Editing a minibinder against a pyruvate/ketoisovalerate oxidoreductase subunit

The target is the common gamma subunit of the pyruvate/ketoisovalerate oxidoreductases: MPEWNIRFLGIGGQGIVLSSVILAHAAVLDGVNATQTQRYGSEVRGGEVYADVKISDGDIYSPIIDEVDYMIAFAYSTLSKYINTIKDDGTLFIDPDLVQNIPPTTKRIGTVYKIPAARIATELGNNRVANTVMLGAMRAITNIVTEESLLKSLEMHVPKKYLEINKKAYYAGKNFVLSSEEK

The starting design is a minibinder of 63 residues: RSFPPIPLEDDIVMVITLKANKAEAYLVARKGYEEQAEEVVKETKEIFERYGIKVEIEVEYVD

The two are predicted to dock like this:
Amino acid sequence: MPEWNIRFLGIGGQGIVLSSVILAHAAVLDGVNATQTQRYGSEVRGGEVYADVKISDGDIYSPIIDEVDYMIAFAYSTLSKYINTIKDDGTLFIDPDLVQNIPPTTKRIGTVYKIPAARIATELGNNRVANTVMLGAMRAITNIVTEESLLKSLEMHVPKKYLEINKKAYYAGKNFVLSSEEK
Amino acid sequence: RSFPPIPLEDDIVMVITLKANKAEAYLVARKGYEEQAEEVVKETKEIFERYGIKVEIEVEYVD
């Protein structure tokens, strides 16, 4: 397995850090190495959060990521700032209700997946699981970690009270992308 | 041990190295952000320790 670099972009409260930890730990449960980084910028107080995951079956000598294979964005402001860190032909996941336009970029975006994660989460009865909807979609498309390990990591990192709704959210995201691709 | 320098655009950076049963984390923050850094530490511990994964967090403050 080559090295995969993933960047989650959003605002505080959108589960960006939790999602990155769930993904990174799922990779470790699959038997590969992972690092997670979370960063808070000085130019946008009280808001912007971004988190990175590096996954490799080899040693990881640096957690620092220059360019990413997969970019997941829940806010236009952070996407606008970091979109040029996507690799050419890289894959972008956005919530179209929260990121209504792709900002200008010097990069050739390979594929854009529009996952209405916040809307789906609200329809499930808990808008706080939008990040898990997005994880379900992203995992189903990328296969960078197994479903078994992602669900196990989810169980390890979300409160027991919310485990059932988070499992529903995971499957809602998976089913959304599988239904869309059957067309 | 060494931390990467904080980029000019960042005030707080945390790096987490994950193993199957444990996590090691390093946080570097600019002076003046101690309260925010402590909140990041607290939130990170909650993410891992909820289900018994011990996280060791080292903190450094820089000018």

The site combines an exposed target strand with the helices and loops beside it. The binder's first strand lies along that strand, pairing its backbone with target Q36, Q38 and Y40. The binder's first helix rests on target L18 and V21 and reaches the stretch from target M156 to K160, where a helix gives way to a loop.

All the complexes described here are computer models, and every binding outcome is a prediction drawn from them, with nothing measured. Each design is made from, and compared with, the best one so far, called the reference. At the outset this is the starting design.

The first design combines E9R and M14I, and predicted binding is reduced. In the reference, binder E9 lies in a loop with no steady hold on the target, while M14, in the first strand, pairs its backbone with target Q38 and rests against that residue. The edited binder cannot be placed reliably, so its contacts are unknown. Isoleucine branches close to the backbone and may fit here less well than flexible methionine, but the charge reversal at position 9 could also be responsible.

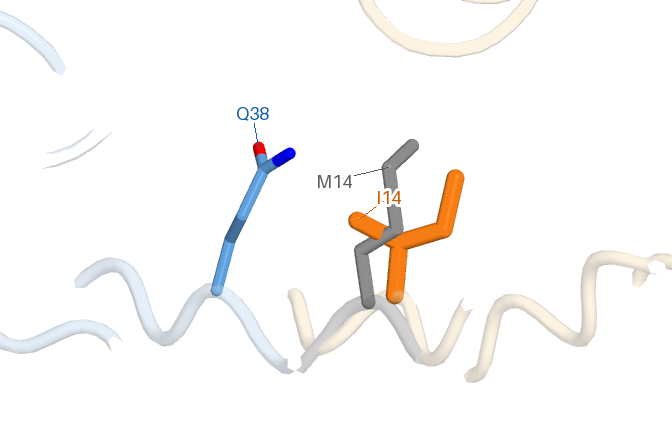
Binder edit M14I is shown beside target Q38, with the old side chain gray, the new one orange and the target blue. Throughout, dashed lines are the polar contacts of just the one model drawn; the description keeps to bonds found in a majority of the models.

With V15H, predicted binding is essentially unchanged. Binder V15, in the first strand, touches target P63. Histidine keeps that contact and also lies against target T37, forming a hydrogen bond with it. Elsewhere, binder Y51 loses its hydrogen bond to the backbone of target K160, and binder I53 leaves target M156. The gains and losses may cancel, which is a reason to read the whole interface after any edit. The reference keeps valine.

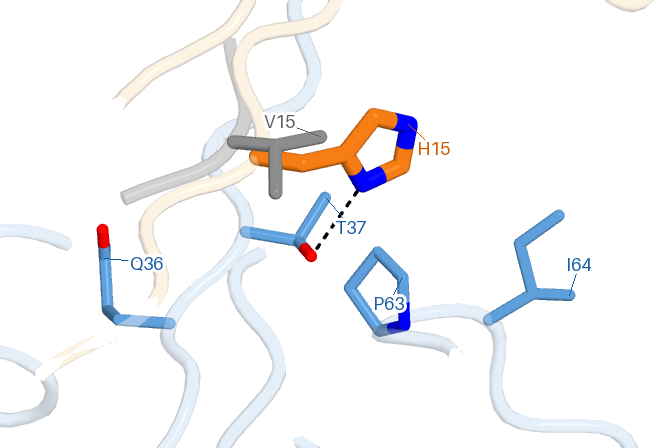
Binder edit V15H is shown with target Q36, T37, P63 and I64.

E9T and I16H come together, and the modelled interface deteriorates. Binder E9 has no lasting contact to lose, whereas I16 belongs to the paired strand, bonding backbone to backbone with target Q36 and leaning on it. No dependable bound arrangement emerges after the edits. A histidine ring may be awkward beside Q36, though its effect cannot be separated from that of the loop edit. Neither is kept.

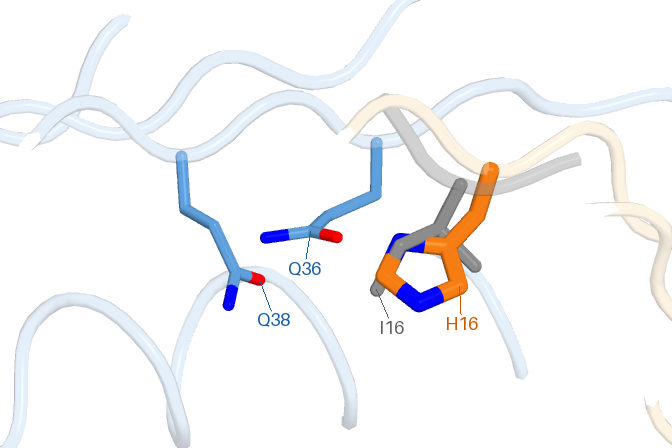
Binder edit I16H is shown with target Q36 and Q38.

Pairing D10S with K19L reduces predicted binding. Binder D10, in the loop before the first strand, lies against target R39 and hydrogen-bonds to target Y50, while binder K19 only grazes target H25 and V28 at the strand's far end. The new complex is too uncertain to read. Serine removes a negative charge next to an arginine, a plausible cost, but the leucine may contribute as well.

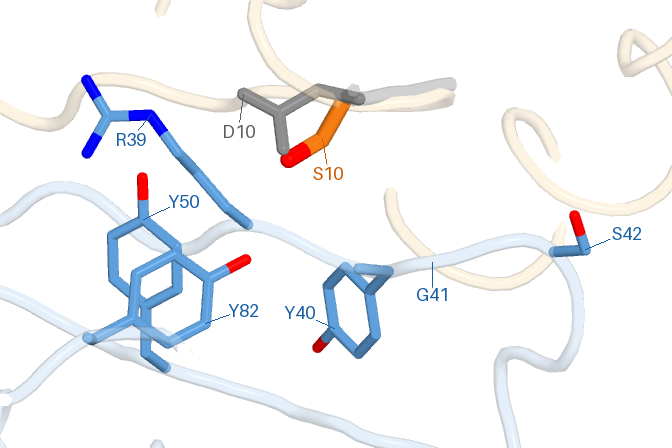
Binder edit D10S is shown among target residues including R39, Y40 and Y50.

The single edit I47E makes the modelled interface deteriorate. From the first helix, binder I47 covers target L18 and V21, and its backbone hydrogen-bonds to target H157. With glutamate, the binder has no well-defined position on the target. The likely reason is that a charged group pays heavily for leaving water, and this hydrophobic patch offers little in return. The starting design remains the reference.

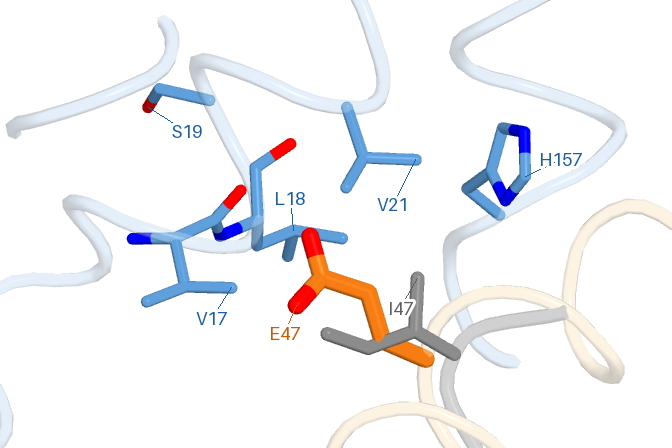
Binder edit I47E, overlaid on the reference pose, is shown near target L18, V21 and H157.

With I16T, predicted binding is improved. Threonine preserves the backbone pairing with target Q36 and replaces isoleucine's packing against that residue with a hydrogen bond. Both side chains are beta-branched and suit a strand, but threonine's hydroxyl probably makes a better partner for the glutamine amide. The gain comes even though binder L18 loses contact with target A24 and binder Y51 loses its bond to the backbone of target K160. This design becomes the reference.

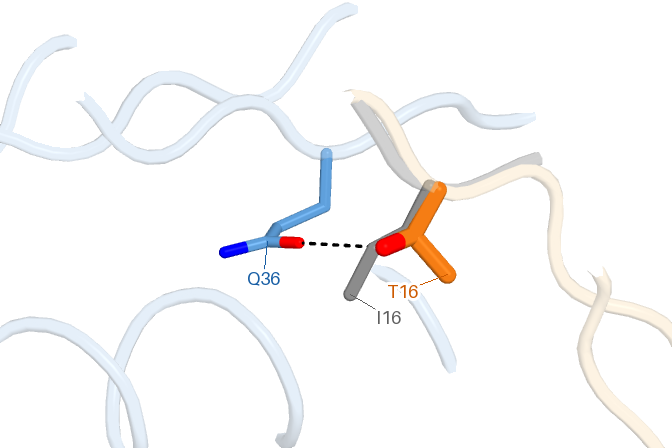
Binder edit I16T is shown beside target Q36.

Adding D11P and V40D greatly reduces predicted binding. In this reference, binder D11 begins the first strand and brushes target Y40, G41 and S42, while binder V40 meets target Y40 from the helix. The model cannot settle where the edited binder sits. Proline constrains the backbone and removes its amide hydrogen, and aspartate puts a charge against an aromatic ring, so either could do the damage.

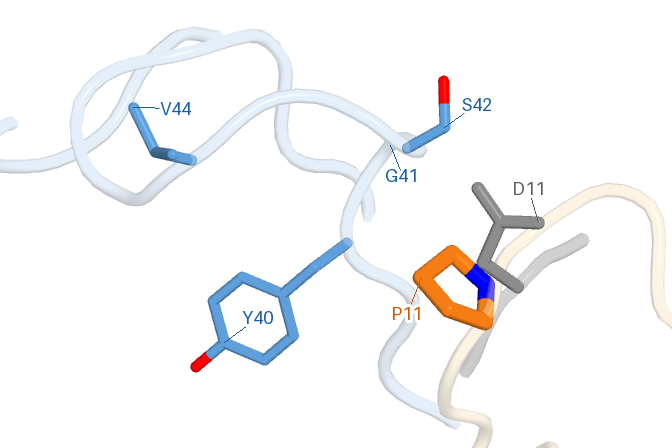
Binder edit D11P is shown with target Y40, G41, S42 and V44.

The next design carries N21L, and the modelled interface deteriorates sharply. Binder N21 sits in the loop after the first strand and makes only glancing contact with target H25, yet the leucine variant yields no trustworthy complex. The contacts do not explain so large an effect. Asparagine often supports tight turns, so the cost may lie in the binder's own shape.

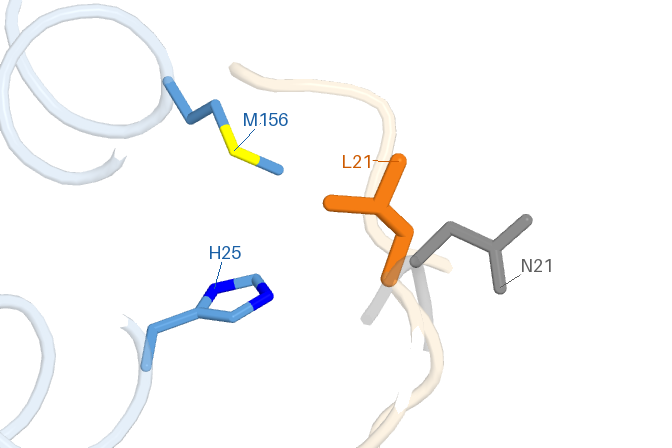
Binder edit N21L, overlaid on the reference pose, is shown with target H25 and M156.

When K19S is combined with I47Y, predicted binding is strongly reduced. In the reference, the backbone of binder K19 hydrogen-bonds to target H25, and binder I47 still covers target L18 and V21. No reliable new contacts can be assigned. Serine could in principle keep a backbone bond, which casts suspicion on the bulky tyrosine, although this design does not isolate it.

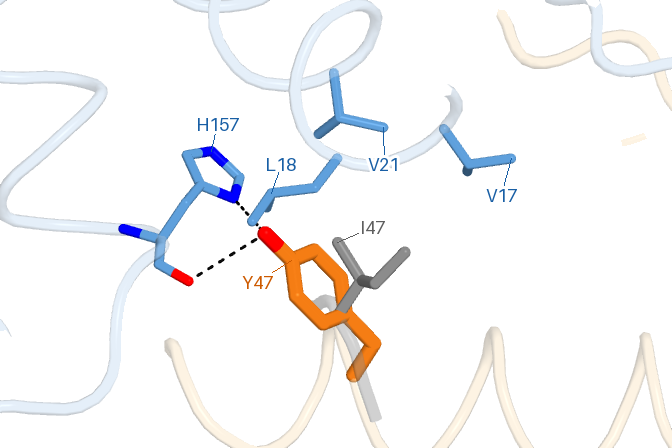
Binder edit I47Y is shown with target V17, L18, V21 and H157.

M14Y and L18A together make the modelled interface deteriorate severely. Both lie in the binder's first strand, where M14 pairs with and rests on target Q38, and L18 leans on target H25. The variant's placement is uncertain. Tyrosine may crowd one part of the strand, or alanine may leave a gap at another. Both edits are dropped.

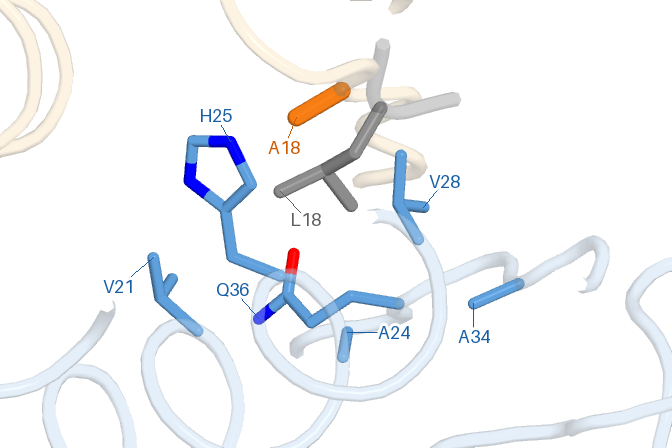
Binder edit L18A, overlaid on the reference pose, is shown near target V21, A24, H25 and V28.

T16K leaves predicted binding about the same. Like threonine, lysine keeps both the backbone pairing and a further hydrogen bond with target Q36, and its longer side chain also reaches target Q38. Binder L18 meanwhile shifts from target H25 to A24. That such different side chains perform alike suggests that the shared bond to Q36 matters more than shape. The added reach brings no clear benefit, and T16 stays.

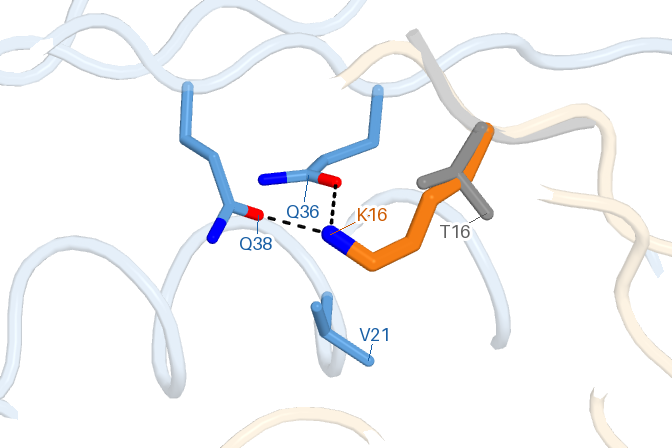
Binder edit T16K is shown with target V21, Q36 and Q38.

With I12P and V13D, predicted binding is reduced by a wide margin. Binder I12 pairs its backbone with target Y40 and lies against it, and binder V13 rests on target R39. The edited binder finds no convincing position. Proline cannot donate a backbone hydrogen bond and probably disrupts the pairing. Aspartate might seem a good match for arginine, but it is also a poor strand former, so both edits are suspect.

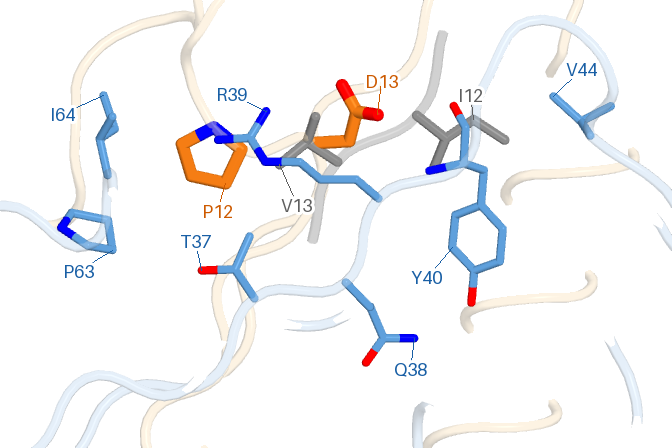
Binder edits I12P and V13D, overlaid on the reference pose, are shown near target Q38, R39 and Y40.

T16N is joined by I47Y, and the modelled interface deteriorates markedly. The edits replace the threonine bonded to target Q36 and the isoleucine seated on target L18 and V21, and the resulting complex is too doubtful to show what takes over. Both designs containing I47Y fare very poorly, which suggests that the ring does not fit this patch. Each has a second edit, however, and asparagine at position 16 cannot be judged separately.

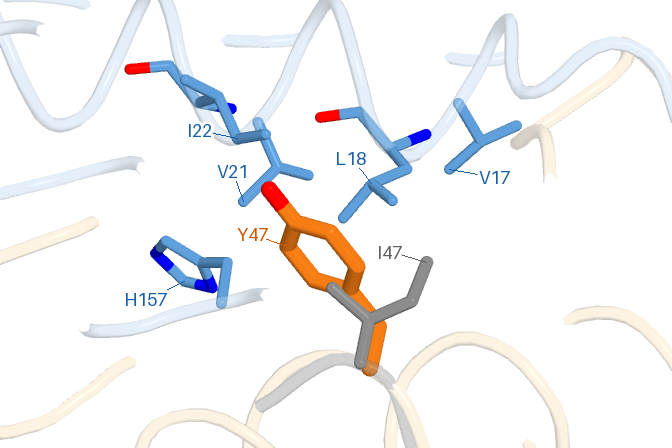
Binder edit I47Y, overlaid on the reference pose, is shown with target V17, L18, V21, I22 and H157.

F3W is joined by Y51N, and predicted binding is greatly improved. In the binder's opening loop, F3 touches target Y61 and P63; the larger tryptophan keeps those contacts and spreads onto target T35, I60 and S62. On the binder's helix, Y51 lies across target M156 through P159. Asparagine instead hydrogen-bonds to the backbone of target E155, M156 and V158 while touching M156 and K160. Neighbouring binder R50 now bonds to the backbone of target H157 and rests on P159, and binder L18 regains target A24.

The end of a helix exposes backbone groups that a small amide can satisfy, which may be why asparagine suits this spot, while tryptophan probably buries more surface. Neither edit is tested alone, so the credit belongs to the pair. This design becomes the reference, with T16 retained.

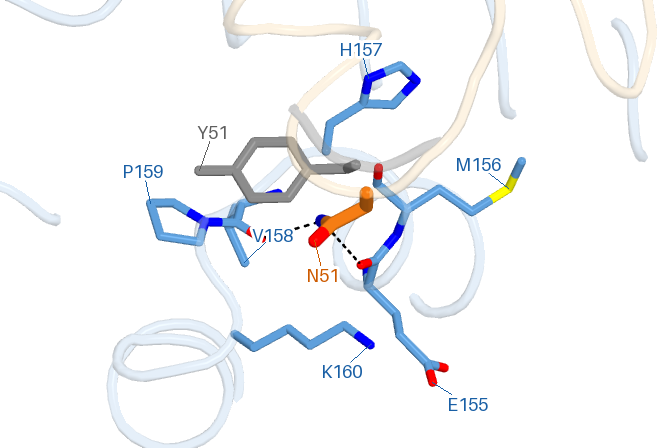
Binder edit Y51N is shown with the target stretch from E155 to K160.

After D11E and T44M, the modelled interface holds roughly level. Glutamate keeps binder D11's backbone pairing with target Y40 and its contact with G41, but touches target S42 instead of hydrogen-bonding to its backbone. On the helix, binder T44's hydrogen bond to target Q38 gives way to methionine packing against target V21 and Q38. Added packing may offset the lost bonds, and the reference stays as it is.

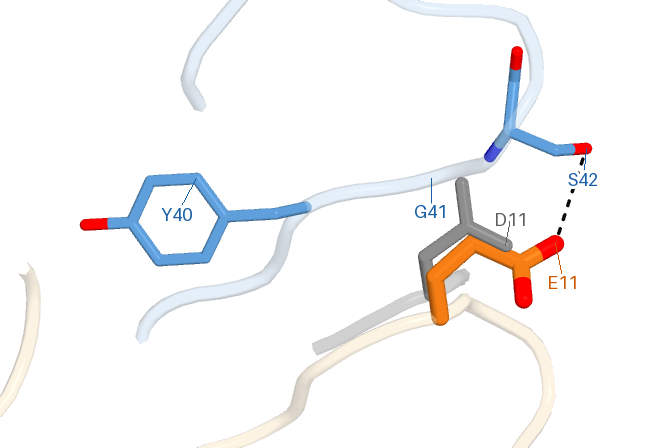
Binder edit D11E is shown with target Y40, G41 and S42.

With V13I, predicted binding is practically unchanged. Binder V13 rests on target R39, and isoleucine extends that contact to target T37. Both residues are hydrophobic and favor strands, which probably explains the tolerance, but the extra contact brings no evident advantage. The edit is not carried forward.

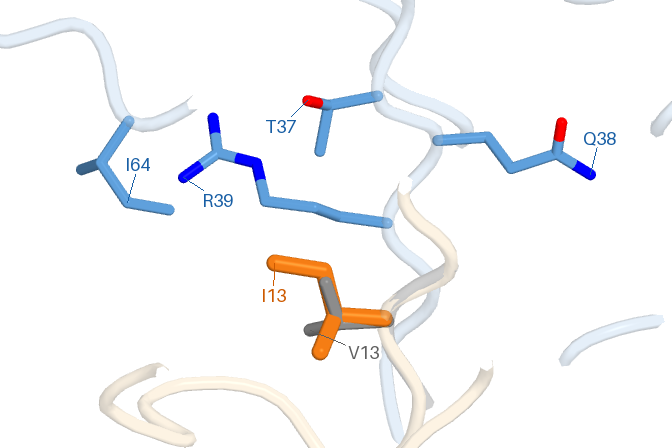
Binder edit V13I is shown with target T37, Q38, R39 and I64.

F48L reduces predicted binding. From the helix, binder F48 spans target V21 and H157, whereas leucine reaches only V21. Binder R50 gains packing against H157, but binder N51 loses its hydrogen bond to the backbone of target V158. The aromatic ring appears both to fill this space and to help position the nearby polar contacts, so the reference keeps it.

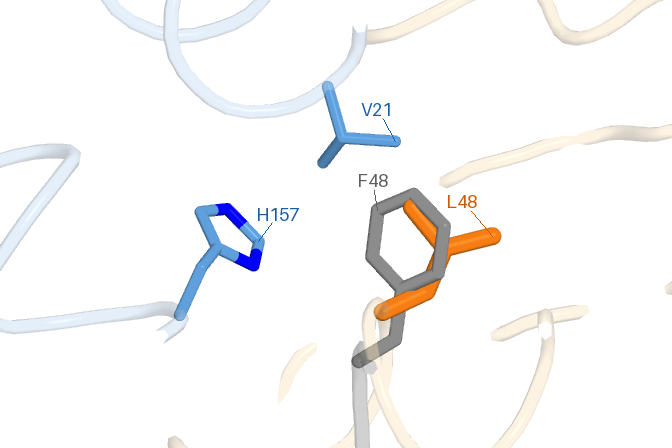
Binder edit F48L is shown with target V21 and H157.

L18I leaves the modelled interface about as good as before. Binder L18 touches target A24 and H25, and isoleucine adds target V21 and V28. Beyond the other end of the strand, binder D10 loses its hydrogen bond to target Y50. Broader local packing may be balanced by that distant loss, and leucine is retained.

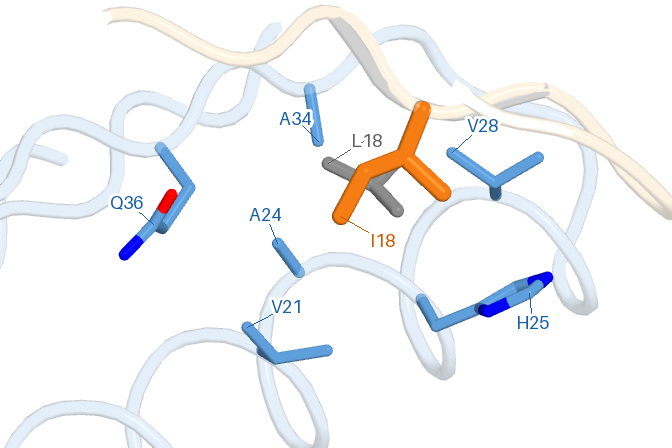
Binder edit L18I is shown near target V21, A24, H25 and V28.

The best design overall carries F3W, I16T and Y51N, and its predicted binding is greatly improved over the start, with a confidently modelled interface: RSWPPIPLEDDIVMVTTLKANKAEAYLVARKGYEEQAEEVVKETKEIFERNGIKVEIEVEYVD

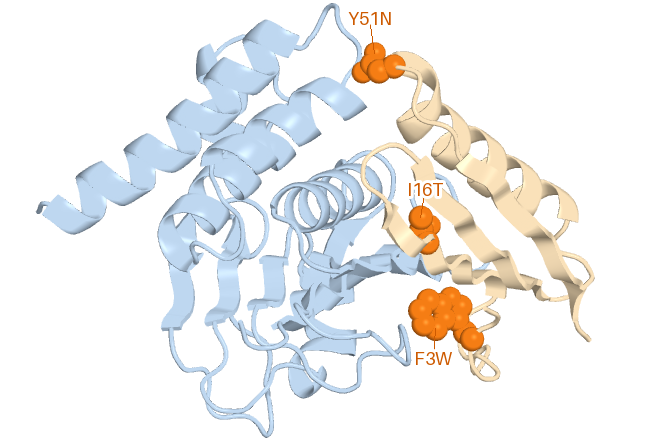
The whole final complex is shown with the target pale blue, the binder pale orange and the side chains changed by F3W, I16T and Y51N as orange spheres.

Against this target, the predictions favor a binder strand, running through positions 11 to 16, whose backbone pairs with target Q36, Q38 and Y40. Hydrophobic side chains serve at binder positions 12 to 14, and position 16 does best with a hydrogen-bonding partner for target Q36, either threonine or lysine. Flanking this stretch, binder D10 forms a salt bridge with target R39 in the final model, and leucine or isoleucine at binder position 18 covers target A24 and H25.

On the binder's helix, the predictions favor aliphatic I47 against target V17, L18 and V21, and aromatic F48 between target V21 and H157. They also favor, as a pair, a broad tryptophan at binder position 3 against target I60 to P63 and a small amide at position 51 facing the target backbone from E155 to V158. They argue against glutamate at binder position 47, shrinking F48 to leucine, and replacing the loop residue N21 with leucine. On the less direct evidence of paired edits, they also discourage proline in the pairing strand, tyrosine at position 47, and aspartate in place of the binder's packing valines at 13 and 40.